# Designing an antibody Fv against a bacterial acyl-CoA thioesterase

Target, a bacterial acyl-CoA thioesterase: MKKIEYTKTIYTYEIDASQHASNIAYIQWMEVARLRLLEKVGLPIHEIKSKGFVPALVRTNISYKKPLFIGDEVRVVLWLSELRSMSANMSFEFYNQHNQLVATGEQAGLFISLEKQRPHKLSQQDRKRFEPYVSESSK

Starting Fv (heavy chain H:, light chain L:, each numbered sequentially): VH: EVQLVESGGGLVQPGRSLRLSCAASGFTFSNVNTHWVRQAPGKGLEWVSGILVSIGMAGYADSVKGRFTISRDNAKNSLYLQMNSLRAEDTALYYCAKLNDIQTSWSPYIDVWGQGTMVTVSS VL: DIQMTQSPSSVSASVGDRVTITCRATQGELDLLAWYQQKPGKAPKLLIYAASNLQSGVPSRFSGSGSGTDFTLTISSLQPEDFATYYCQQNLPLLSTFGGGTKVEIK

Folding the sequences together gives this model.
């Protein structure tokens, strides 16, 4: 199973009044991870609209375990916990510079057909692009 | 308090048009997905149409697509359903419905229902 | 293209009985199924969201379970106020589907 991974340093604009990384920062990091997945499978976000569909999120859940502070590093990990005919469940893990799990996340999403204005069923070709990122336990 | 009040129902002949209104209060209307749901007398619930604010699009049940148009006016906190080419099978109590705020909730469901407005299509 | 089949269409039961209502989707896209209760002459009321989460203020005798295509609403000990019709709903972006409903009648 392949995973999307990236690392970044925590900066001031990611800190809220509690002096640790904000909920909004985590949402943005998850969006970046999803965009990188789309790039890796050959469906970059700026090209998906021309193919006639757009992504839509249905659900987001984040469980915080340890805080992140300014100057820390976060390593964001994304994989697909399940791939269905029109939708996917996405799992996230967040690690600090000491490789400690600081948060977990889940998102569910699908694509919308612009022409039909309803959920889009991925073609078998497009579906196959995502399969390397799907968890073995869901197969 | 959150309220949805439907109006504009009545008796109408087949082939005619009718416009339903839903006045909303007690929440930030522009940020919330809204639906029309109908229930024929003695029958179950049927989703009619909804607005997905995140991408600015509307969806329709197959039974009404091409005949009904959902719209809203954020300045008036109002949701509308334009119903054209009405048929006897469109006879129902029409509910306006508000979904939970998906920006702060992780599970979409209908949060608040209006009282409904009755539409009767009969010659 | 998702349809919801809800069963049974009606059930007659006594106070104290366990009542089970099932909802089956033709395809399991998301486990975001809601259950609603509707009493005569009133708008529906949310009982369960996301398949198994009990809405605030709903009695603990109500519970939901299931995932994928098969979902269940259970009333562990039926009370007189539970006379109503129950609906499941799968709510996808721009496409929502209700089950056909289950009427629960108290003997």
């Amino acid at each position: 199973m392949k995973k999307i991974e990236y690392t970044k340093t925590i900066y001031t604009y990611e800190i809220d009044a509690s002096q640790h990384a904000s909920n909004i920062a985590y949402i943005q990091w998850m969006e970046v991870a999803r965009l990188r997945l789309l790039e890796k499978v050959g469906l970059p976000i700026h090209e998906i609209k021309s193919k006639g569909f757009v992504p839509a999120l249905v659900r987001t859940n984040i469980s915080y375990k340890k805080p992140l502070f300014i100057g820390d590093e976060v390593r964001v990990v994304l994989w697909l916990s399940e791939l269905r005919s029109m939708s996917a469940n996405m799992s996230f893990e967040f690690y600090n510079q000491h490789n400690q799990l600081v948060a977990t996340g889940e998102q569910a999403g699908l694509f919308i057909s612009l022409e039909k204005q309803r959920p889009h069923k991925l073609s078998q070709q497009d579906r196959k692009r995502f399969e390397p990122y799907v968890s073995e336990s869901s197969k | 308090e959150v309220q949805l009040v439907e109006s504009g129902g009545g008796l109408v002949q087949p082939g005619r048009s009718l416009r339903l209104s839903c006045a909303a209060s007690g929440f930030t209307f522009s940020n919330v997905n809204t639906h029309w749901v109908r229930q024929a007398p003695g029958k179950g619930l049927e989703w009619v149409s909804g607005i997905l604010v995140s991408i600015g699009m509307a969806g329709y049940a197959d039974s009404v697509k091409g005949r009904f148009t959902i719209s809203r006016d954020n300045a008036k906190n109002s949701l509308y359903l334009q119903m054209n080419s009405l048929r006897a099978e469109d006879t129902a109590l029409y509910y306006c419905a508000k979904l939970n705020d998906i920006q702060t909730s992780w599970s979409p469901y209908i949060d608040v229902w209006g009282q409904g407005t009755m539409v009767t299509v009969s010659s | 293209d998702i349809q919801m089949t809800q069963s049974p269409s009606s059930v007659s039961a006594s106070v104290g009985d366990r009542v089970t209502i099932t909802c089956r989707a033709t395809q399991g896209e998301l486990d975001l199924l809601a259950w609603y209760q509707q009493k005569p002459g009133k708008a529906p009321k949310l009982l369960i969201y996301a398949a198994s989460n009990l809405q605030s203020g709903v009695p603990s005798r109500f519970s939901g379970s299931g995932s994928g295509t098969d979902f269940t609403l259970t009333i562990s000990s039926l009370q007189p106020e539970d006379f109503a019709t129950y609906y499941c709903q799968q709510n996808l972006p721009l496409l929502s589907t209700f089950g056909g409903g289950t009427k629960v009648e108290i003997k």

Every structure and every shift in binding described here comes from computation, not from experiment.

## The CDR3 loops and their neighbours

Round 1. What happens when CDR-H3 receives H:Ser105Gly and H:Ser107Glu?

Result: The variant ranks higher than the start and becomes the working design. Neither serine has a steady target contact, nor does the glycine, but H:Glu107 grazes target Arg59. Opposite charges may help, though the two mutations cannot be separated.

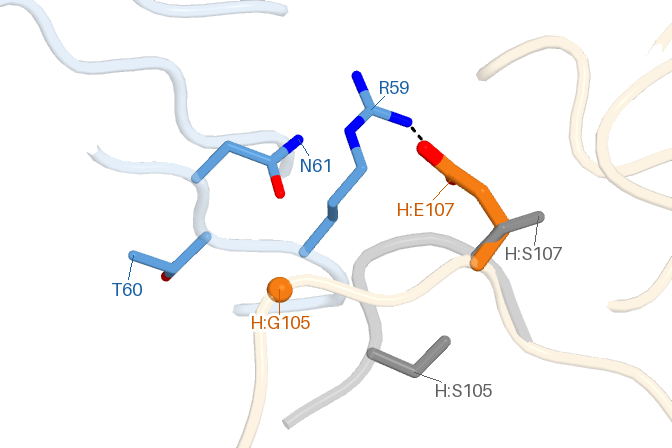
H:Ser105Gly and H:Ser107Glu near target Arg59, Thr60 and Asn61, with the old binder overlaid on the new pose (old side chains gray, new orange, target blue). These views use one predicted model apiece and draw its polar contacts as dashes; only those that persist from model to model count as bonds in the text.

Round 2. How do L:Asp31Thr, L:Leu32Phe and L:Pro93Arg fare?

Result: They rank far lower and are dropped. The original residues supply a salt bridge to target Arg84 and packing on target Val58 and Leu110. Arginine may suit that nonpolar patch poorly, but the variant has no reliable pose to examine.

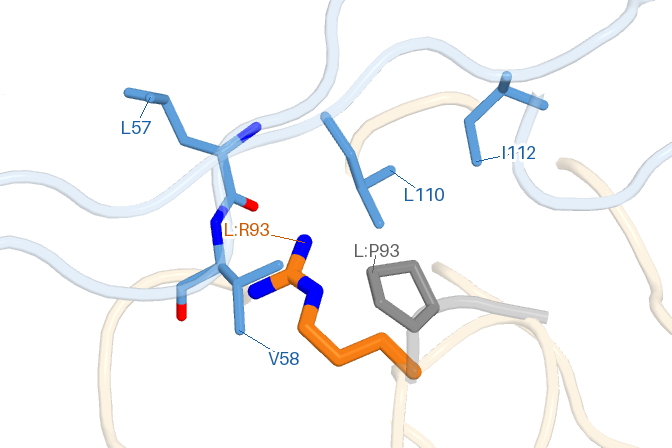
L:Pro93Arg, overlaid on the earlier pose, near target Val58 and Leu110.

Round 3. What follows from H:Gly105Asn, H:Trp106Gly and L:Gly28Ser?

Result: The rank is about the same, and the working design stays. The new residues hydrogen-bond to the backbones of target Ile62 and Thr60 and to target Arg84, respectively. Lost light-chain packing on target Met86, Gln117 and Pro119 may offset these gains.

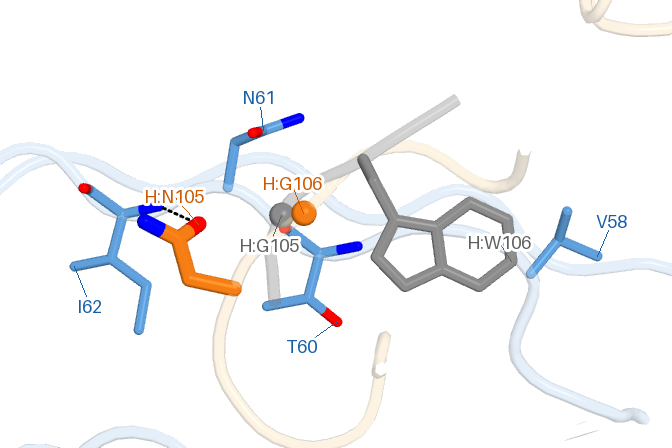
H:Trp106Gly and H:Gly105Asn beside target Thr60, Asn61 and Ile62.

Round 4. Where do H:Ile55Arg and L:Leu92Pro place the design?

Result: It ranks far lower, so neither is kept. H:Ile55 normally rests against target Ile112, and L:Leu92 against target Pro119. Adding charge at one nonpolar contact and constraining the backbone at the other could disrupt both, although no dependable pose emerges.

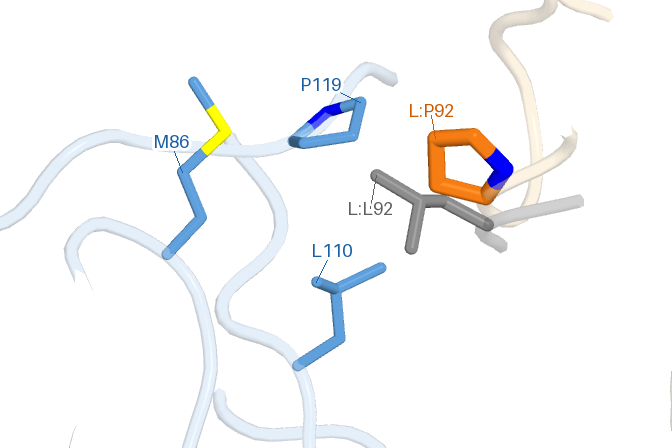
L:Leu92Pro with target Met86, Leu110 and Pro119.

## Around the target's Val58 strand

Round 5. What is the effect of H:Asn31Lys, H:Trp106Ser and H:Pro108Tyr?

Result: This set ranks higher and joins the working design. H:Tyr108 brushes target Val58, where the proline has no steady contact, and H:Ser106 touches the strand as lightly as the tryptophan does. Position H:31 stays out of contact. H:Ile102 gains packing on target Val58 and H:Ile55 on target Val54, suggesting that the loops settle better as a group.

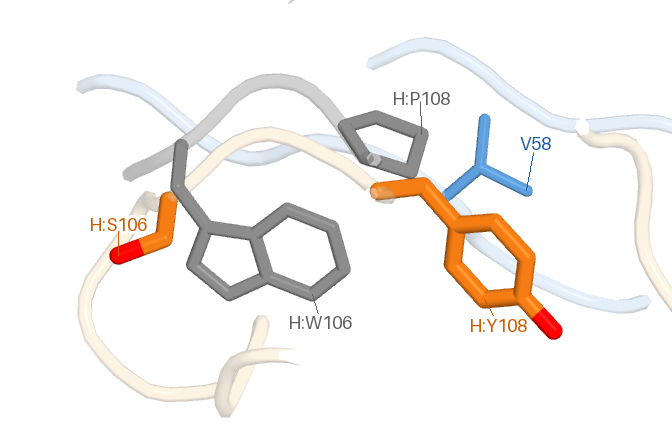
H:Trp106Ser and H:Pro108Tyr beside target Val58.

Round 6. How does the design respond to H:Ile102Leu, H:Gln103Arg and L:Asp31Asn?

Result: It ranks lower, and the set is discarded. Leucine preserves the contact with target Val58, while arginine, like glutamine, only skims target Ile27. L:Asn31 gives up the salt bridge to target Arg84, and some packing on target Ile112 disappears. No single cause is isolated.

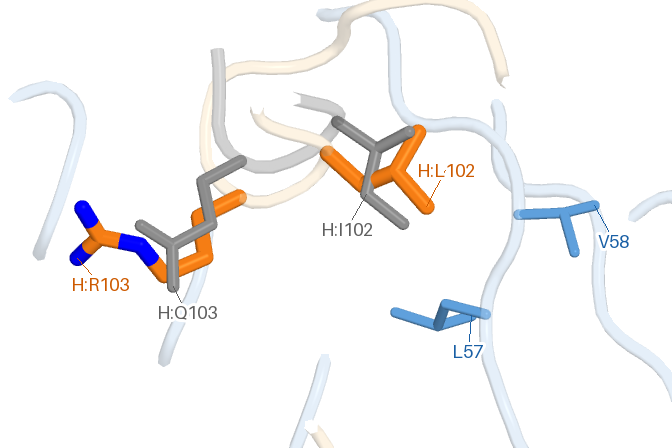
H:Ile102Leu and H:Gln103Arg near target Leu57 and Val58.

Round 7. What if H:Ile102Leu and H:Gln103Arg come with H:Tyr109Arg instead?

Result: This variant also ranks lower and is set aside. H:Leu102 still meets target Val58, but neither arginine finds a steady partner. Extra positive charge may be unwelcome at a site already rich in arginine.

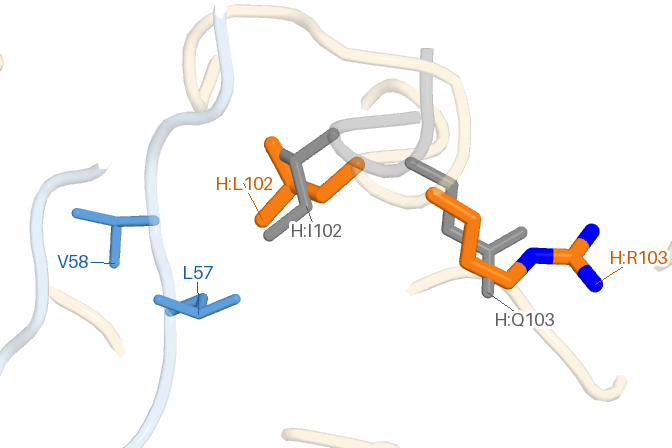
Target Leu57 and Val58 with H:Ile102Leu and H:Gln103Arg.

## CDR-L1 and the heavy-chain loops

Round 8. What comes of H:Ile55Val, H:Glu107Pro and L:Glu29Pro?

Result: The trio ranks far lower and is rejected. H:Val55 no longer reaches target Ile112, and H:Pro107 cannot form the glutamate's salt bridge to target Arg59. L:Pro29 loses the hydrogen bonds to the backbone of target Ser85, Met86 and Ser87. Losing that network is plausibly costly, though the other changes may contribute.

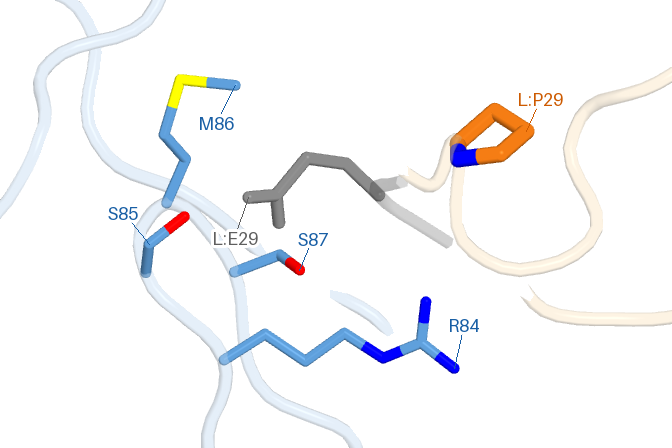
L:Glu29Pro opposite target Ser85, Met86 and Ser87.

Round 9. How do L:Gly28Ala, L:Leu30Phe and L:Asp31Leu compare with the working design?

Result: They rank lower and are not retained. L:Ala28 gains a backbone hydrogen bond to target Arg84, but L:Leu31 forfeits the salt bridge there. L:Phe30 loses the leucine's packing on target Val58 and only grazes target Ser87, so the rigid ring may fit less well.

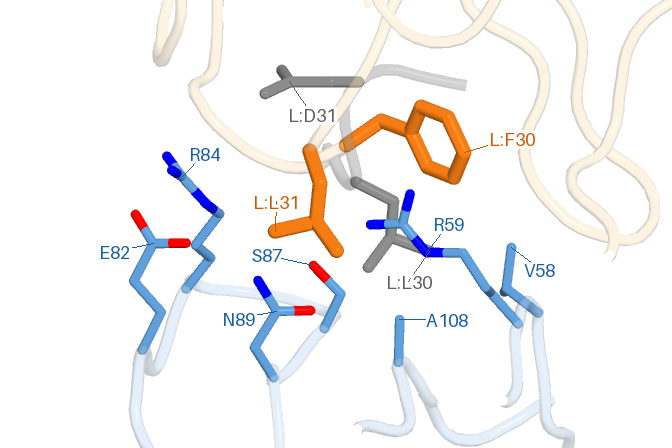
L:Leu30Phe and L:Asp31Leu among target Val58, Arg84 and Ser87.

Round 10. What do H:Ser106Arg, L:Gly28Lys and L:Leu32Phe do together?

Result: The combination ranks lower, leaving the working design unchanged. L:Lys28 forms a salt bridge with target Glu82 but lies close to target Arg84, where repulsion may cancel the benefit. L:Phe32 keeps the packing on target Val58, and H:Arg106, like the serine, makes only glancing contact.

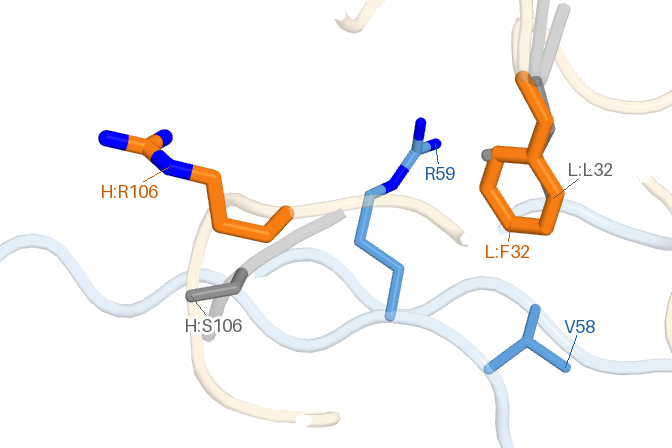
L:Leu32Phe and H:Ser106Arg near target Val58 and Arg59.

Round 11. Where does a variant with H:Leu52Pro and H:Gly105Glu land?

Result: It ranks lower and is dropped. H:Pro52 loses light contacts with target Ala56 and Ile112, while position H:105 remains marginal. Nearby, H:Ile55 comes off target Val54 and Ile112, and H:Met57 off target Leu114, which suggests that proline distorts CDR-H2.

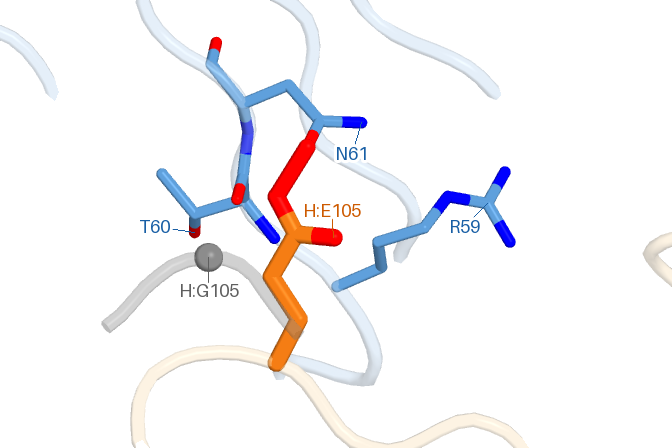
H:Gly105Glu beside target Arg59, Thr60 and Asn61.

Round 12. What happens with L:Glu29Tyr, L:Pro93Val and L:Leu94Gln?

Result: The design ranks far lower, and none is carried forward. The mutations replace the glutamate bonded to target Ser85 through Ser87, the proline on target Val58 and Leu110, and the leucine on target Ile112 and Gln117. Without a trustworthy pose, the new contacts are unknown.

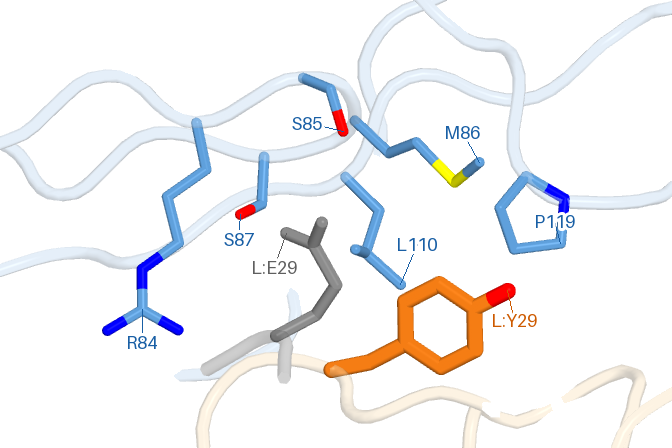
L:Glu29Tyr with target Ser85, Met86 and Ser87.

## The target strand from Leu57 to Asn61

Round 13. How does pairing H:Ile102Leu with H:Glu107Ser turn out?

Result: The pair ranks about level with the working design, which stays. Leucine maintains the packing on target Val58. H:Ser107 still lies against target Arg59 without the salt bridge, so that charge pair appears dispensable here.

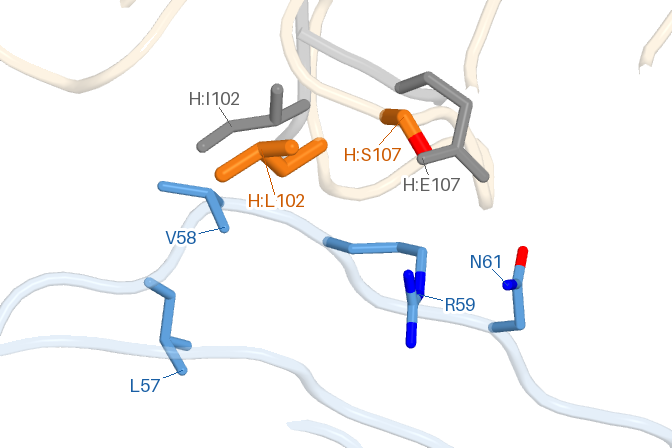
H:Ile102Leu and H:Glu107Ser along target Val58, Arg59 and Asn61.

Round 14. What about H:Ala58Pro, H:Ile102Leu and H:Gly105Asn?

Result: The rank is essentially unchanged, and the set is not adopted. H:Asn105 adds hydrogen bonds to the backbone of target Thr60 and Ile62, while the other two positions keep their contacts. H:Met57 leaves target Ile112 and L:Leu30 leaves target Val58, perhaps balancing the gain.

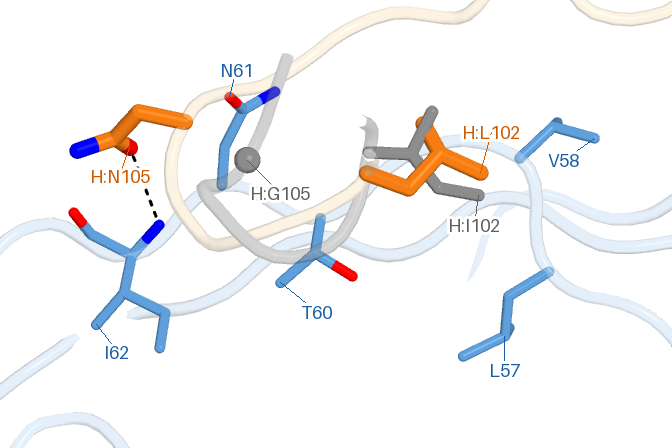
H:Ile102Leu and H:Gly105Asn along target Val58, Thr60 and Ile62.

Round 15. How do H:Ile102Leu, L:Asp31Asn and L:Asn91Asp perform?

Result: They rank higher, and all three enter the working design. H:Leu102 stays on target Val58, L:Asn31 trades the salt bridge with target Arg84 for a faint touch on target Arg59, and position L:91 has no steady contact before or after. These contacts do not explain the gain. Round 6 differs only in carrying H:Gln103Arg instead of L:Asn91Asp, so a more negative binder may be favored.

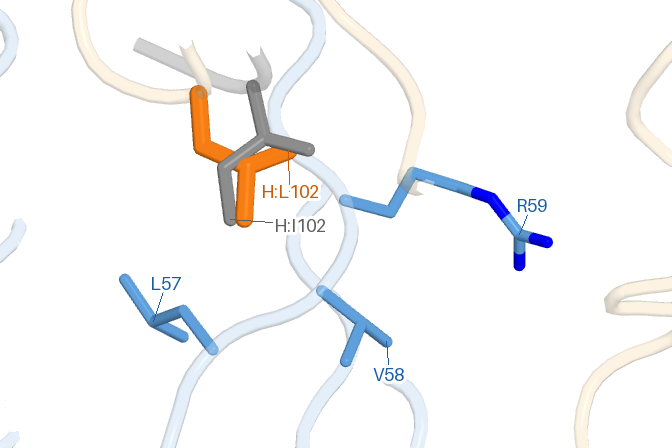
H:Ile102Leu next to target Leu57, Val58 and Arg59.

## CDR-L3 and the target's Pro119

Round 16. What results from H:Leu52Thr, L:Leu94Tyr and L:Leu95Asp?

Result: The variant ranks far lower and is discarded. The three leucines cover target Ile112, Gln117 and Pro119, respectively. More polar replacements probably suit this packing poorly, but no reliable pose is available to show it.

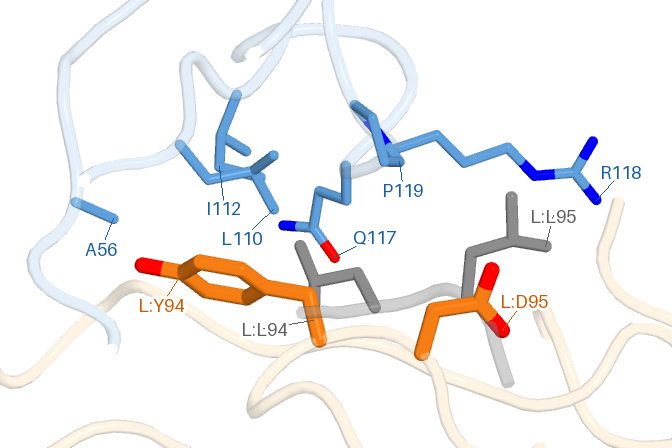
L:Leu94Tyr and L:Leu95Asp near target Ile112, Gln117 and Pro119.

Round 17. What is the outcome of H:Tyr108Arg with L:Leu95Ala?

Result: The pair ranks lower and is not kept. H:Arg108 still lies against target Val58 but lacks the tyrosine's backbone hydrogen bond to it. L:Ala95 still meets target Pro119, with a smaller side chain. Either change could be responsible.

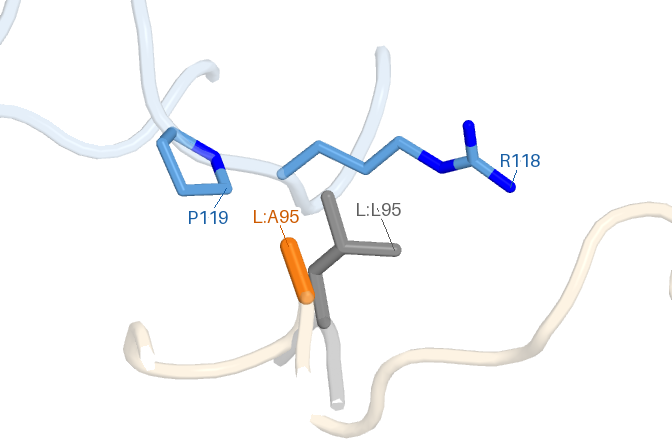
L:Leu95Ala beside target Arg118 and Pro119.

## The whole interface

The best design is the working design from round 15: VH: EVQLVESGGGLVQPGRSLRLSCAASGFTFSKVNTHWVRQAPGKGLEWVSGILVSIGMAGYADSVKGRFTISRDNAKNSLYLQMNSLRAEDTALYYCAKLNDLQTGSEYYIDVWGQGTMVTVSS VL: DIQMTQSPSSVSASVGDRVTITCRATQGELNLLAWYQQKPGKAPKLLIYAASNLQSGVPSRFSGSGSGTDFTLTISSLQPEDFATYYCQQDLPLLSTFGGGTKVEIK

It carries H:Asn31Lys, H:Ile102Leu, H:Ser105Gly, H:Trp106Ser, H:Ser107Glu, H:Pro108Tyr, L:Asp31Asn and L:Asn91Asp. It ranks far higher than the start, and its interface is predicted with moderate confidence.

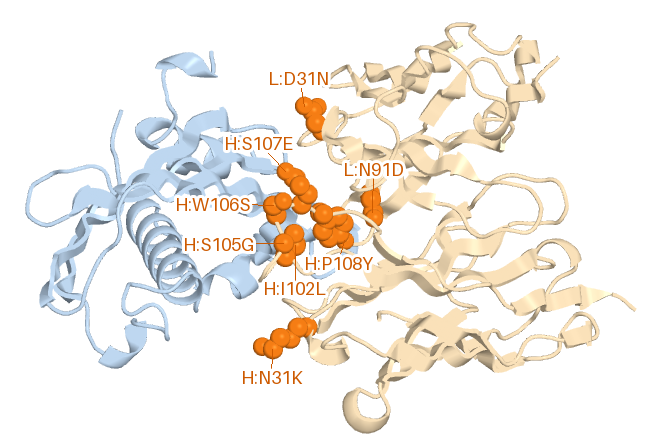
The final complex, with the target pale blue, the binder pale orange and side chains that differ from the start as orange spheres.

The predictions favor nonpolar cover for target Val58 and Leu110, supplied by H:Leu102, H:Tyr108, L:Leu30, L:Leu32 and L:Pro93. They also favor aliphatic side chains at H:52 and H:55 against target Ile112, and leucines at L:92, L:94 and L:95 around target Gln117 and Pro119.

Among polar contacts, the favored design keeps L:Glu29 beside target Met86 and Ser87, and pairs the backbones of H:Ser106 and H:Tyr108 with target Thr60 and Val58. Acidic residues face target Arg59 and Arg118, although the salt bridges to target Arg59 and Arg84 each appear expendable.

The predictions disfavor sets that add arginine, put proline at H:52, L:29 or L:92, or make the packing leucines polar. Because every round combines mutations, these preferences apply to combinations more firmly than to any single residue.